Designing a nanobody against GemA

The surface that this nanobody covers on GemA, a protein from Alphaproteobacteria, consists mostly of helices, with a short stretch of loop alongside. Every verdict on binding below rests on predicted structures, so shapes and outcomes alike are computed rather than measured.

The target sequence, which may be a single domain of the protein, is: MSQSIKAIHVCRRQVVGLEDEAVWRDFLENVSGSRSVKEMSERQREEVIAELRKRGAKAARPFRKSDKPHVRKVFAIWGDMCREGIPDKANRDGLRAFVARVTRRDDRPDGVGDPEWLDPADARMVTEALKSWRGREMAKRKAG

The starting nanobody is: EVQLVESGGGLVQAGGSLRLSCVASGIDYDFDLMAWYRQPPGNERDWVATIVRSRTTYADSVKGRFTVSRDNAKNTLYLQMNSLEPEDTATYYCWDIVDLIWGQGTLVTVSS

Computed backbone of the complex, before any changes:
Amino acid sequence: MSQSIKAIHVCRRQVVGLEDEAVWRDFLENVSGSRSVKEMSERQREEVIAELRKRGAKAARPFRKSDKPHVRKVFAIWGDMCREGIPDKANRDGLRAFVARVTRRDDRPDGVGDPEWLDPADARMVTEALKSWRGREMAKRKAG
Amino acid sequence: EVQLVESGGGLVQAGGSLRLSCVASGIDYDFDLMAWYRQPPGNERDWVATIVRSRTTYADSVKGRFTVSRDNAKNTLYLQMNSLEPEDTATYYCWDIVDLIWGQGTLVTVSS
């Protein structure tokens, strides 16, 4: 299953009122001209994702892998931590906020705004910060 | 709940040194993911330094003059400030990056 198809199904579940299949098919046709996600072009699928986001779905394509190995590592550690129940905000916005807090510099006072834009040095710093956070939580759980 | 308390501020002449301390309430607090900020009078809080385990990062304005360190035996985070300038006058805060906890602050005044 392509990443865009997976993203559409994730976003659908986040939008109130698209649970009924007939309503869903009408929505798809109205937005893209097609009633089948499998038969859509990638451009059509992007249009569907954009409309779902307008109606309350989270940021696009939560499972698209980056082409950058250092970014993939950050997402892998974050994903493990989310499955372990560690972050309160177990989504991309939570990771964005953490990345920004760790990567502040004088020429970038708000930090790096998204994990995709990390260079290898900043990604290493974020990776070490995530491991430290995870270790803090594991220590708390063993003590209790 | 964890509380952070800074200390070591005061009045110092330009060129002088101070060492700030940040201690946590409770036992076994880990200072491996922290930041120092400062708030000059009438201004917003400015980033000073970040510590992530063994890595430290400093604002350019303090690089070479300020050093962050930890003493795990004393459960204390330190900010050693050397070659102080009047522009370093501010209330200094330690900050927990994970739990988003601020200390109450300690005032540093650098006179010319």

Residues are numbered sequentially along each chain, not by an antibody scheme. Each variant is made from the best design so far and compared with it.

Does the T57R variant show enhanced affinity over the starting design? Yes, its predicted affinity is enhanced. The binder's T57, in CDR2, only grazes the target's R104 and M125. The longer arginine forms a salt bridge with the target's D122 and lies against its R105, while the binder's T50 comes to rest on the target's M125. The added reach plausibly outweighs the cost of bringing a positive charge near the target's R108. T57R is carried forward.

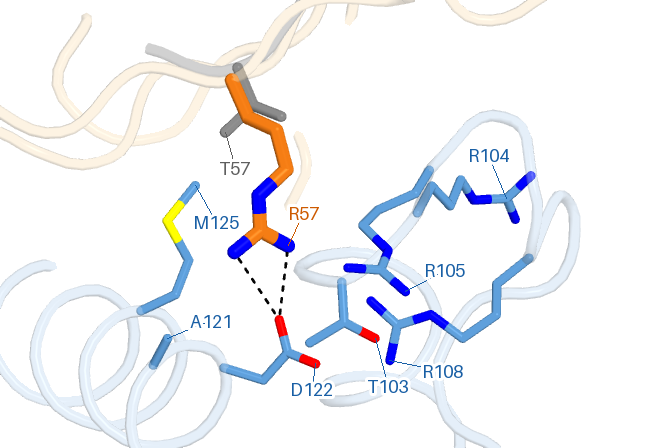
T57R is shown near the target's R104, R105, R108, D122 and M125, with the old side chain gray, the new one orange and the target's residues blue. The close-ups each come from a single predicted structure, whose polar contacts are dashed; the text follows the consensus of the predictions, so the two can differ.

Does D96G weaken the interaction between binder and target? Yes, the prediction is for a much weaker interaction. The binder's D96, in CDR3, forms a salt bridge with the target's R136, and the glycine variant has no reliably modelled binding position. Glycine removes the charge and makes the backbone more flexible, and either could be responsible. D96 stays.

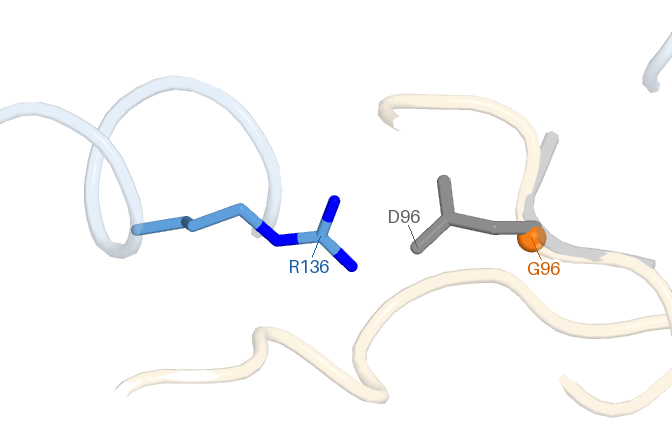
D96G is shown beside the target's R136, with the variant laid onto the earlier design's pose.

If the best design so far acquires D96N+V98A, which way does binding move? Sharply downward, according to the prediction. Asparagine is about the size of aspartate but lacks the charge for a salt bridge with the target's R136. Alanine shortens the binder's V98, a CDR3 residue that rests on the target's W133. The model cannot place this variant with confidence, and the blame cannot be divided between the substitutions. Neither is kept.

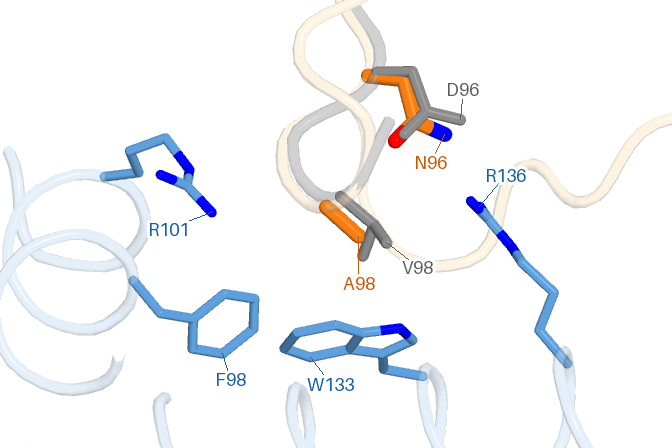
D96N+V98A is laid onto the earlier design's pose, with the target's F98, R101, W133 and R136.

Would V52R+R57M make the binder better? Probably not; its predicted binding looks far worse. The binder's V52, in CDR2, nestles against the target's M125, E128 and A129, where a long, charged arginine may not fit. Methionine at binder position 57 also gives up the charge that pairs with the target's D122. With two changes and no trustworthy model of the complex, crowding remains only a guess. The pair is dropped.

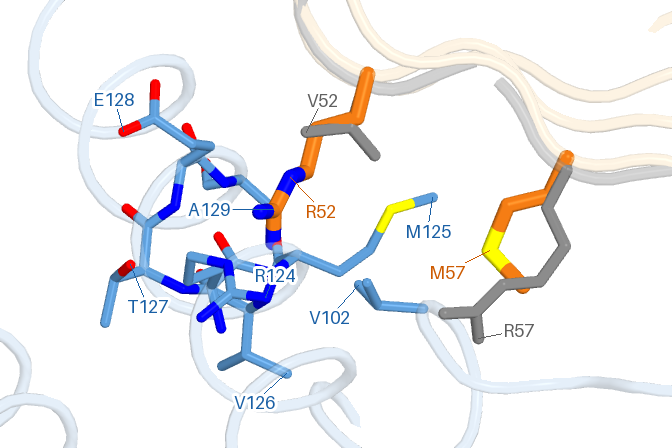
V52R+R57M is laid onto the earlier design's pose, with target residues including M125, E128 and A129.

Is the A59L version a better binder than the best design so far? No, the two are predicted to be on par. The binder's A59, in CDR2, hardly reaches the target's D106, whereas leucine presses against it. Elsewhere, the hydrogen bond from the binder's D32 to the target's S132 disappears. A greasy side chain probably earns little beside a charged aspartate, and A59 is retained.

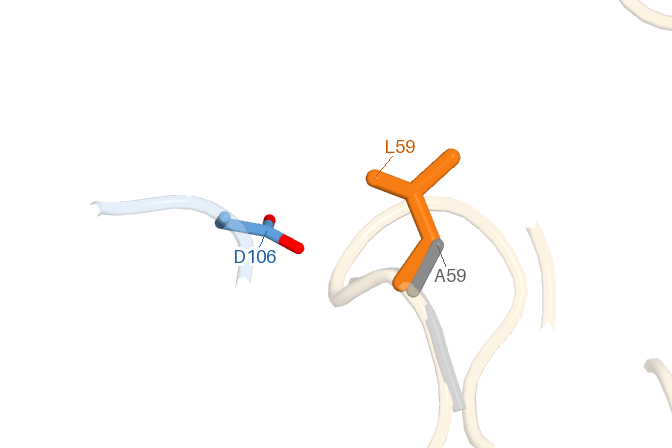
A59L is shown next to the target's D106.

Tighter or looser binding after L100T? Neither, really, in the prediction. At this CDR3 position, threonine leans on the target's R101 just as leucine does. The binder's V98 picks up contact with the target's R136, while its R57 and I97 stop packing against the target's R105 and R101, respectively. Leucine's hydrophobic bulk seems dispensable here, but with no gain the substitution is not adopted.

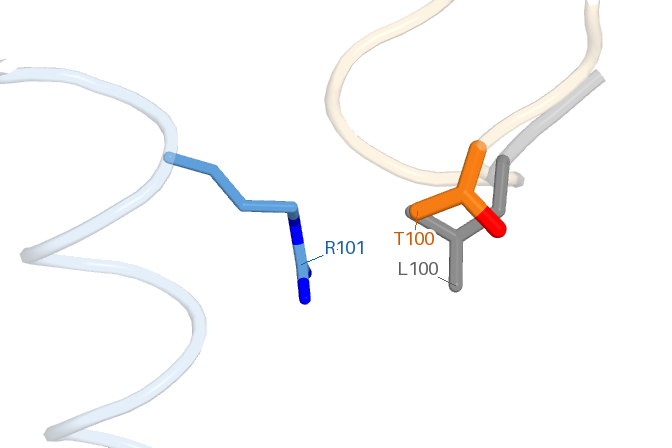
L100T is shown next to the target's R101.

Does the I97F variant show enhanced affinity over the best design so far? No, its predicted affinity is greatly diminished. The binder's I97, in CDR3, lies against the target's R101 and hydrogen-bonds to it through the backbone. With phenylalanine, no dependable binding arrangement emerges. Both residues are hydrophobic, so shape is the likelier problem: a broad, rigid ring may not fit where the branched isoleucine does. I97 stays.

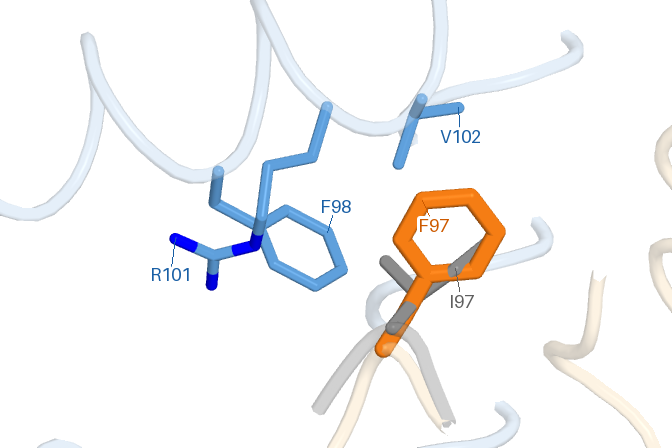
I97F is laid onto the earlier design's pose, with the target's F98, R101 and V102.

Does R57L weaken the interaction? No, the modelled interaction is essentially unaffected. Leucine gives up the salt bridge to the target's D122 and the contact with R105, but it escapes the like charge of R108 and settles on M125. Other contacts shuffle too: for instance, the binder's L33 gains the target's F98, while the binder's D30 loses its backbone hydrogen bond to the target's R136. The salt bridge is apparently replaceable by nonpolar packing. R57 remains in place.

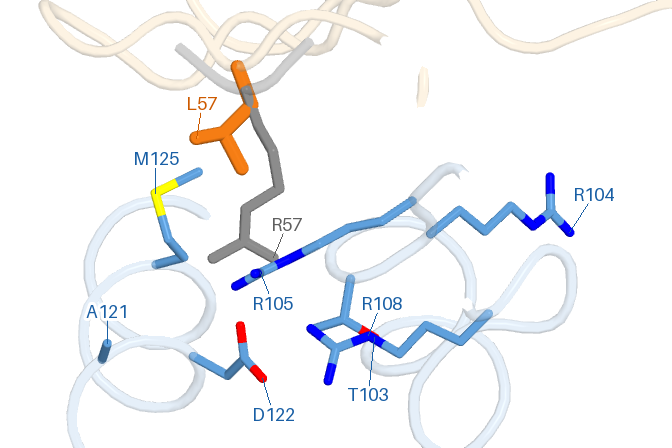
R57L is shown among target residues including R105, R108, D122 and M125.

Suppose the best design so far takes on D96E+V98T; where does binding go? Steeply downward, the prediction says. Glutamate keeps the charge that faces the target's R136 but is longer than aspartate. Threonine keeps valine's shape but brings a hydroxyl to the spot that touches the target's W133. Mild as these changes look, the complex can no longer be modelled with confidence. This part of CDR3 seems to need a precise fit, though either substitution could be the cause. Both are discarded.

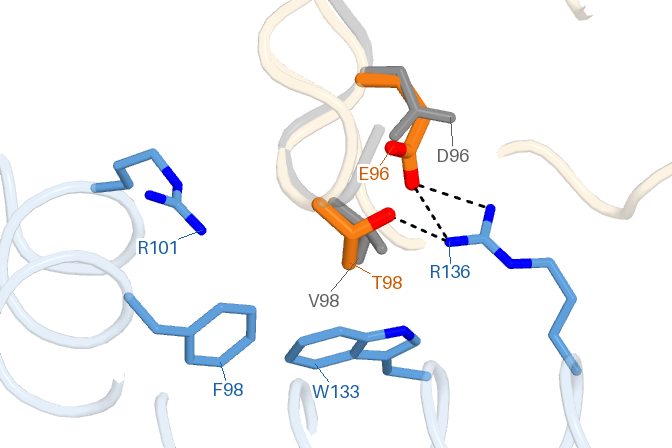
D96E+V98T is shown with the target's F98, R101, W133 and R136.

Would R53Y improve the binder? Probably not; predicted binding looks worse. The binder's R53, in CDR2, lies along the target's E128 and S132 and forms a salt bridge with E128. Tyrosine only brushes these residues, and the binder's D32 also loses its hydrogen bond to the target's S132. A flexible, positive side chain seems to suit this acidic spot better than a neutral ring, and R53 is kept.

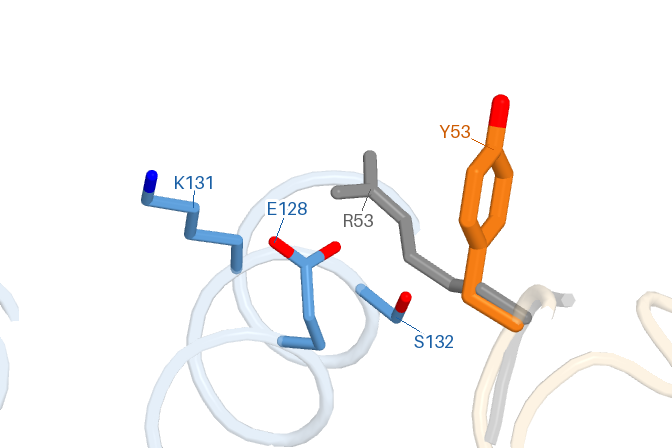
R53Y is shown with the target's E128, K131 and S132.

Is the W95Y version a better binder than the best design so far? No, they come out level in the prediction. Tryptophan and tyrosine at this CDR3 position both rest against the target's R101, although the binder's R57 slips off the target's R105 in the variant. Aromatic faces pair well with arginine, and the smaller ring appears to be enough. W95 stays.

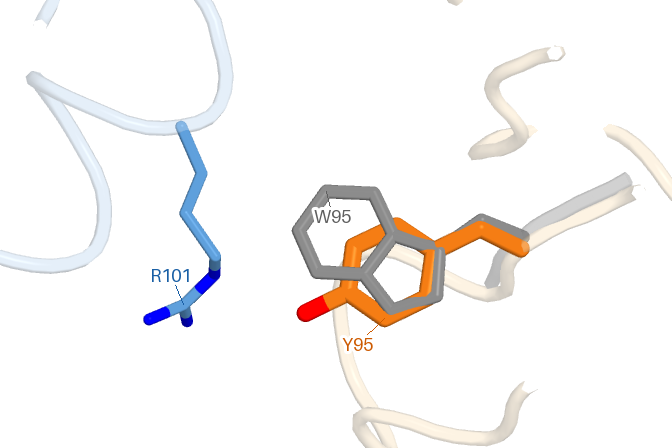
W95Y is shown beside the target's R101.

Tighter or looser after R57F? Much looser, by prediction. Phenylalanine cannot form arginine's salt bridge with the target's D122, and the model finds no convincing placement for the variant. Lost charge alone is a poor explanation, because leucine is tolerated at this position. The rigid ring may instead be too bulky for the space near the target's M125. The substitution is set aside.

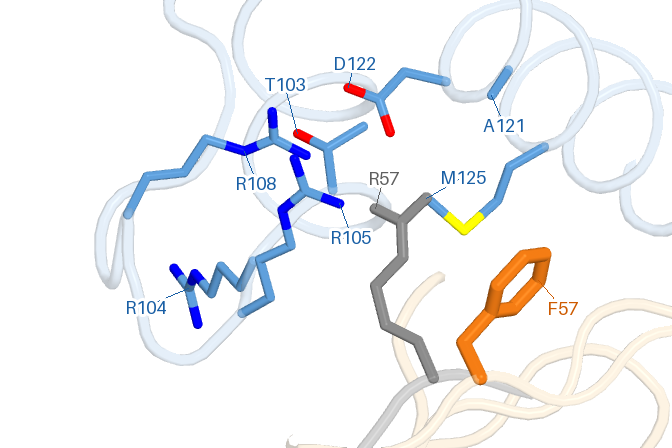
R57F is shown among target residues including R105, R108, D122 and M125.

Does the D99E variant show enhanced affinity over the best design so far? No, the computed affinity is comparable. The binder's D99, in CDR3, forms a salt bridge with the target's R136. The longer glutamate pairs with the target's K140 instead and comes near the like charge of its E137. Trading one basic partner for another seems to bring no net benefit, so D99 is retained.

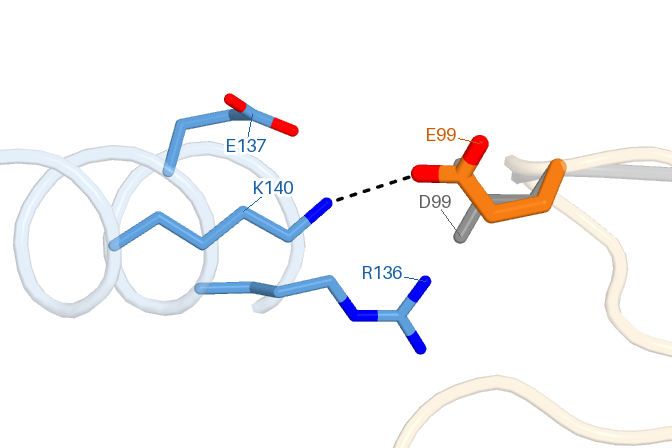
D99E is shown with the target's R136, E137 and K140.

Does L100E weaken the interaction? No, the interaction is predicted to tighten. Glutamate preserves leucine's packing against the target's R101 and adds a salt bridge to it. The binder's V98 also gains the target's R136, while its T50 and D60 no longer pack on the target's M125 and D106, respectively. Since neutral threonine here makes no difference, the negative charge is the likely source of the gain. L100E is carried forward.

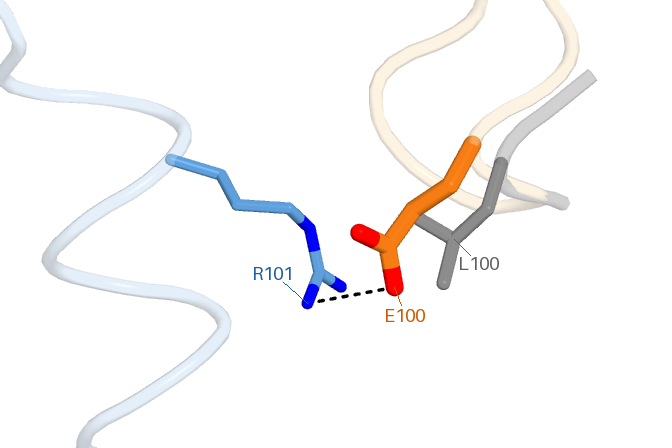
L100E is shown next to the target's R101.

If the best design so far acquires L33V+R55L, which way does binding move? Upward, in the prediction. In CDR1, the binder's L33 touches the target's A129, S132 and W133, and the smaller valine keeps only A129. In CDR2, the binder's R55 lies against the target's R124 and M125, close to R124's like charge. Leucine keeps that packing, removes the repulsion and also reaches the target's E128.

Elsewhere, the binder's Y29 settles on the target's R136 and K140, and its R53 on the target's K131. Hydrogen bonds from the binder's D30 and Y37 to the target's R136 and R104 are lost. Relief of repulsion is an attractive explanation, but neither substitution is tried alone, so the credit belongs to the pair. Both are carried forward.

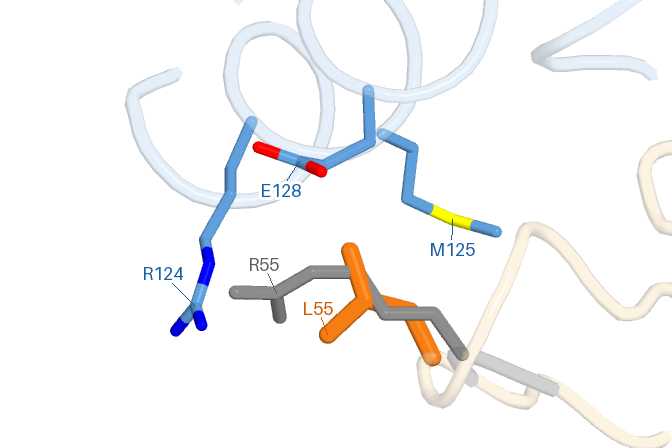
R55L is shown with the target's R124, M125 and E128.

Would D30S+L55G make the binder better? Probably not; its modelled binding looks worse. The binder's D30, in CDR1, now scarcely meets the target's R136, and serine restores a backbone hydrogen bond to it. Glycine at binder position 55, however, makes no lasting contact where leucine covers the target's R124, M125 and E128. The binder's Y29 also leaves the target's R136 and K140, and its D32 loses the hydrogen bond to the target's S132. The lost packing may outweigh the regained bond, though the substitutions cannot be judged separately. Neither is kept.

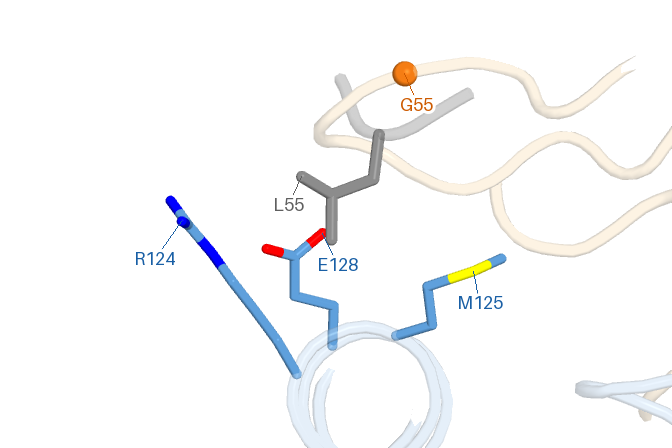
L55G is shown with the target's R124, M125 and E128.

The best design overall carries L33V+R55L+T57R+L100E. It is predicted to bind far better than the starting nanobody, and its interface is modelled with confidence.

Its sequence is: EVQLVESGGGLVQAGGSLRLSCVASGIDYDFDVMAWYRQPPGNERDWVATIVRSLTRYADSVKGRFTVSRDNAKNTLYLQMNSLEPEDTATYYCWDIVDEIWGQGTLVTVSS

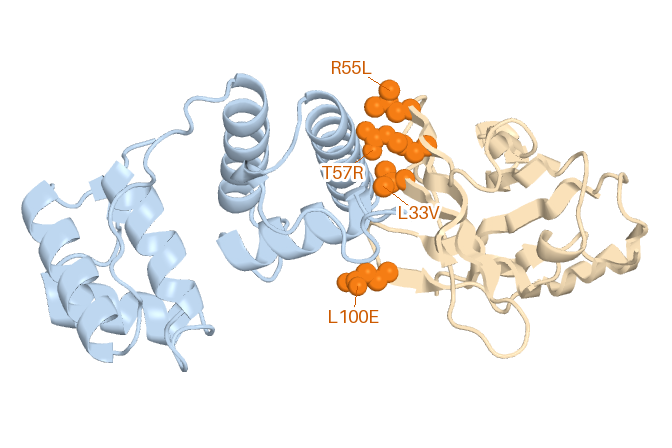
The final complex is shown with the target pale blue, the binder pale orange and the side chains that differ from the start as orange spheres.

What the predictions favor against GemA is a CDR3 that answers the target's arginines with acids and close packing. The binder's D96 and D99 pair with the target's R136, and its E100 with the target's R101. An aromatic residue at binder position 95, either tryptophan or tyrosine, also rests on that R101. The binder's branched, nonpolar I97 fits against the target's R101 and V102, and its V98 against the target's W133 and R136.

In CDR2, the predictions favor compact nonpolar residues, V52 and L55, over the target's M125, with the binder's R53 meeting the target's E128. Binder position 57 can take arginine, reaching the target's D122, or leucine, resting on its M125. The smaller valine at binder position 33 is favored in combination with L55.

The predictions argue against phenylalanine at binder positions 57 and 97, tyrosine at 53 and glycine at 96. They also urge caution with arginine at 52, glycine at 55 and even conservative changes at 96 and 98, although those are tried only in pairs.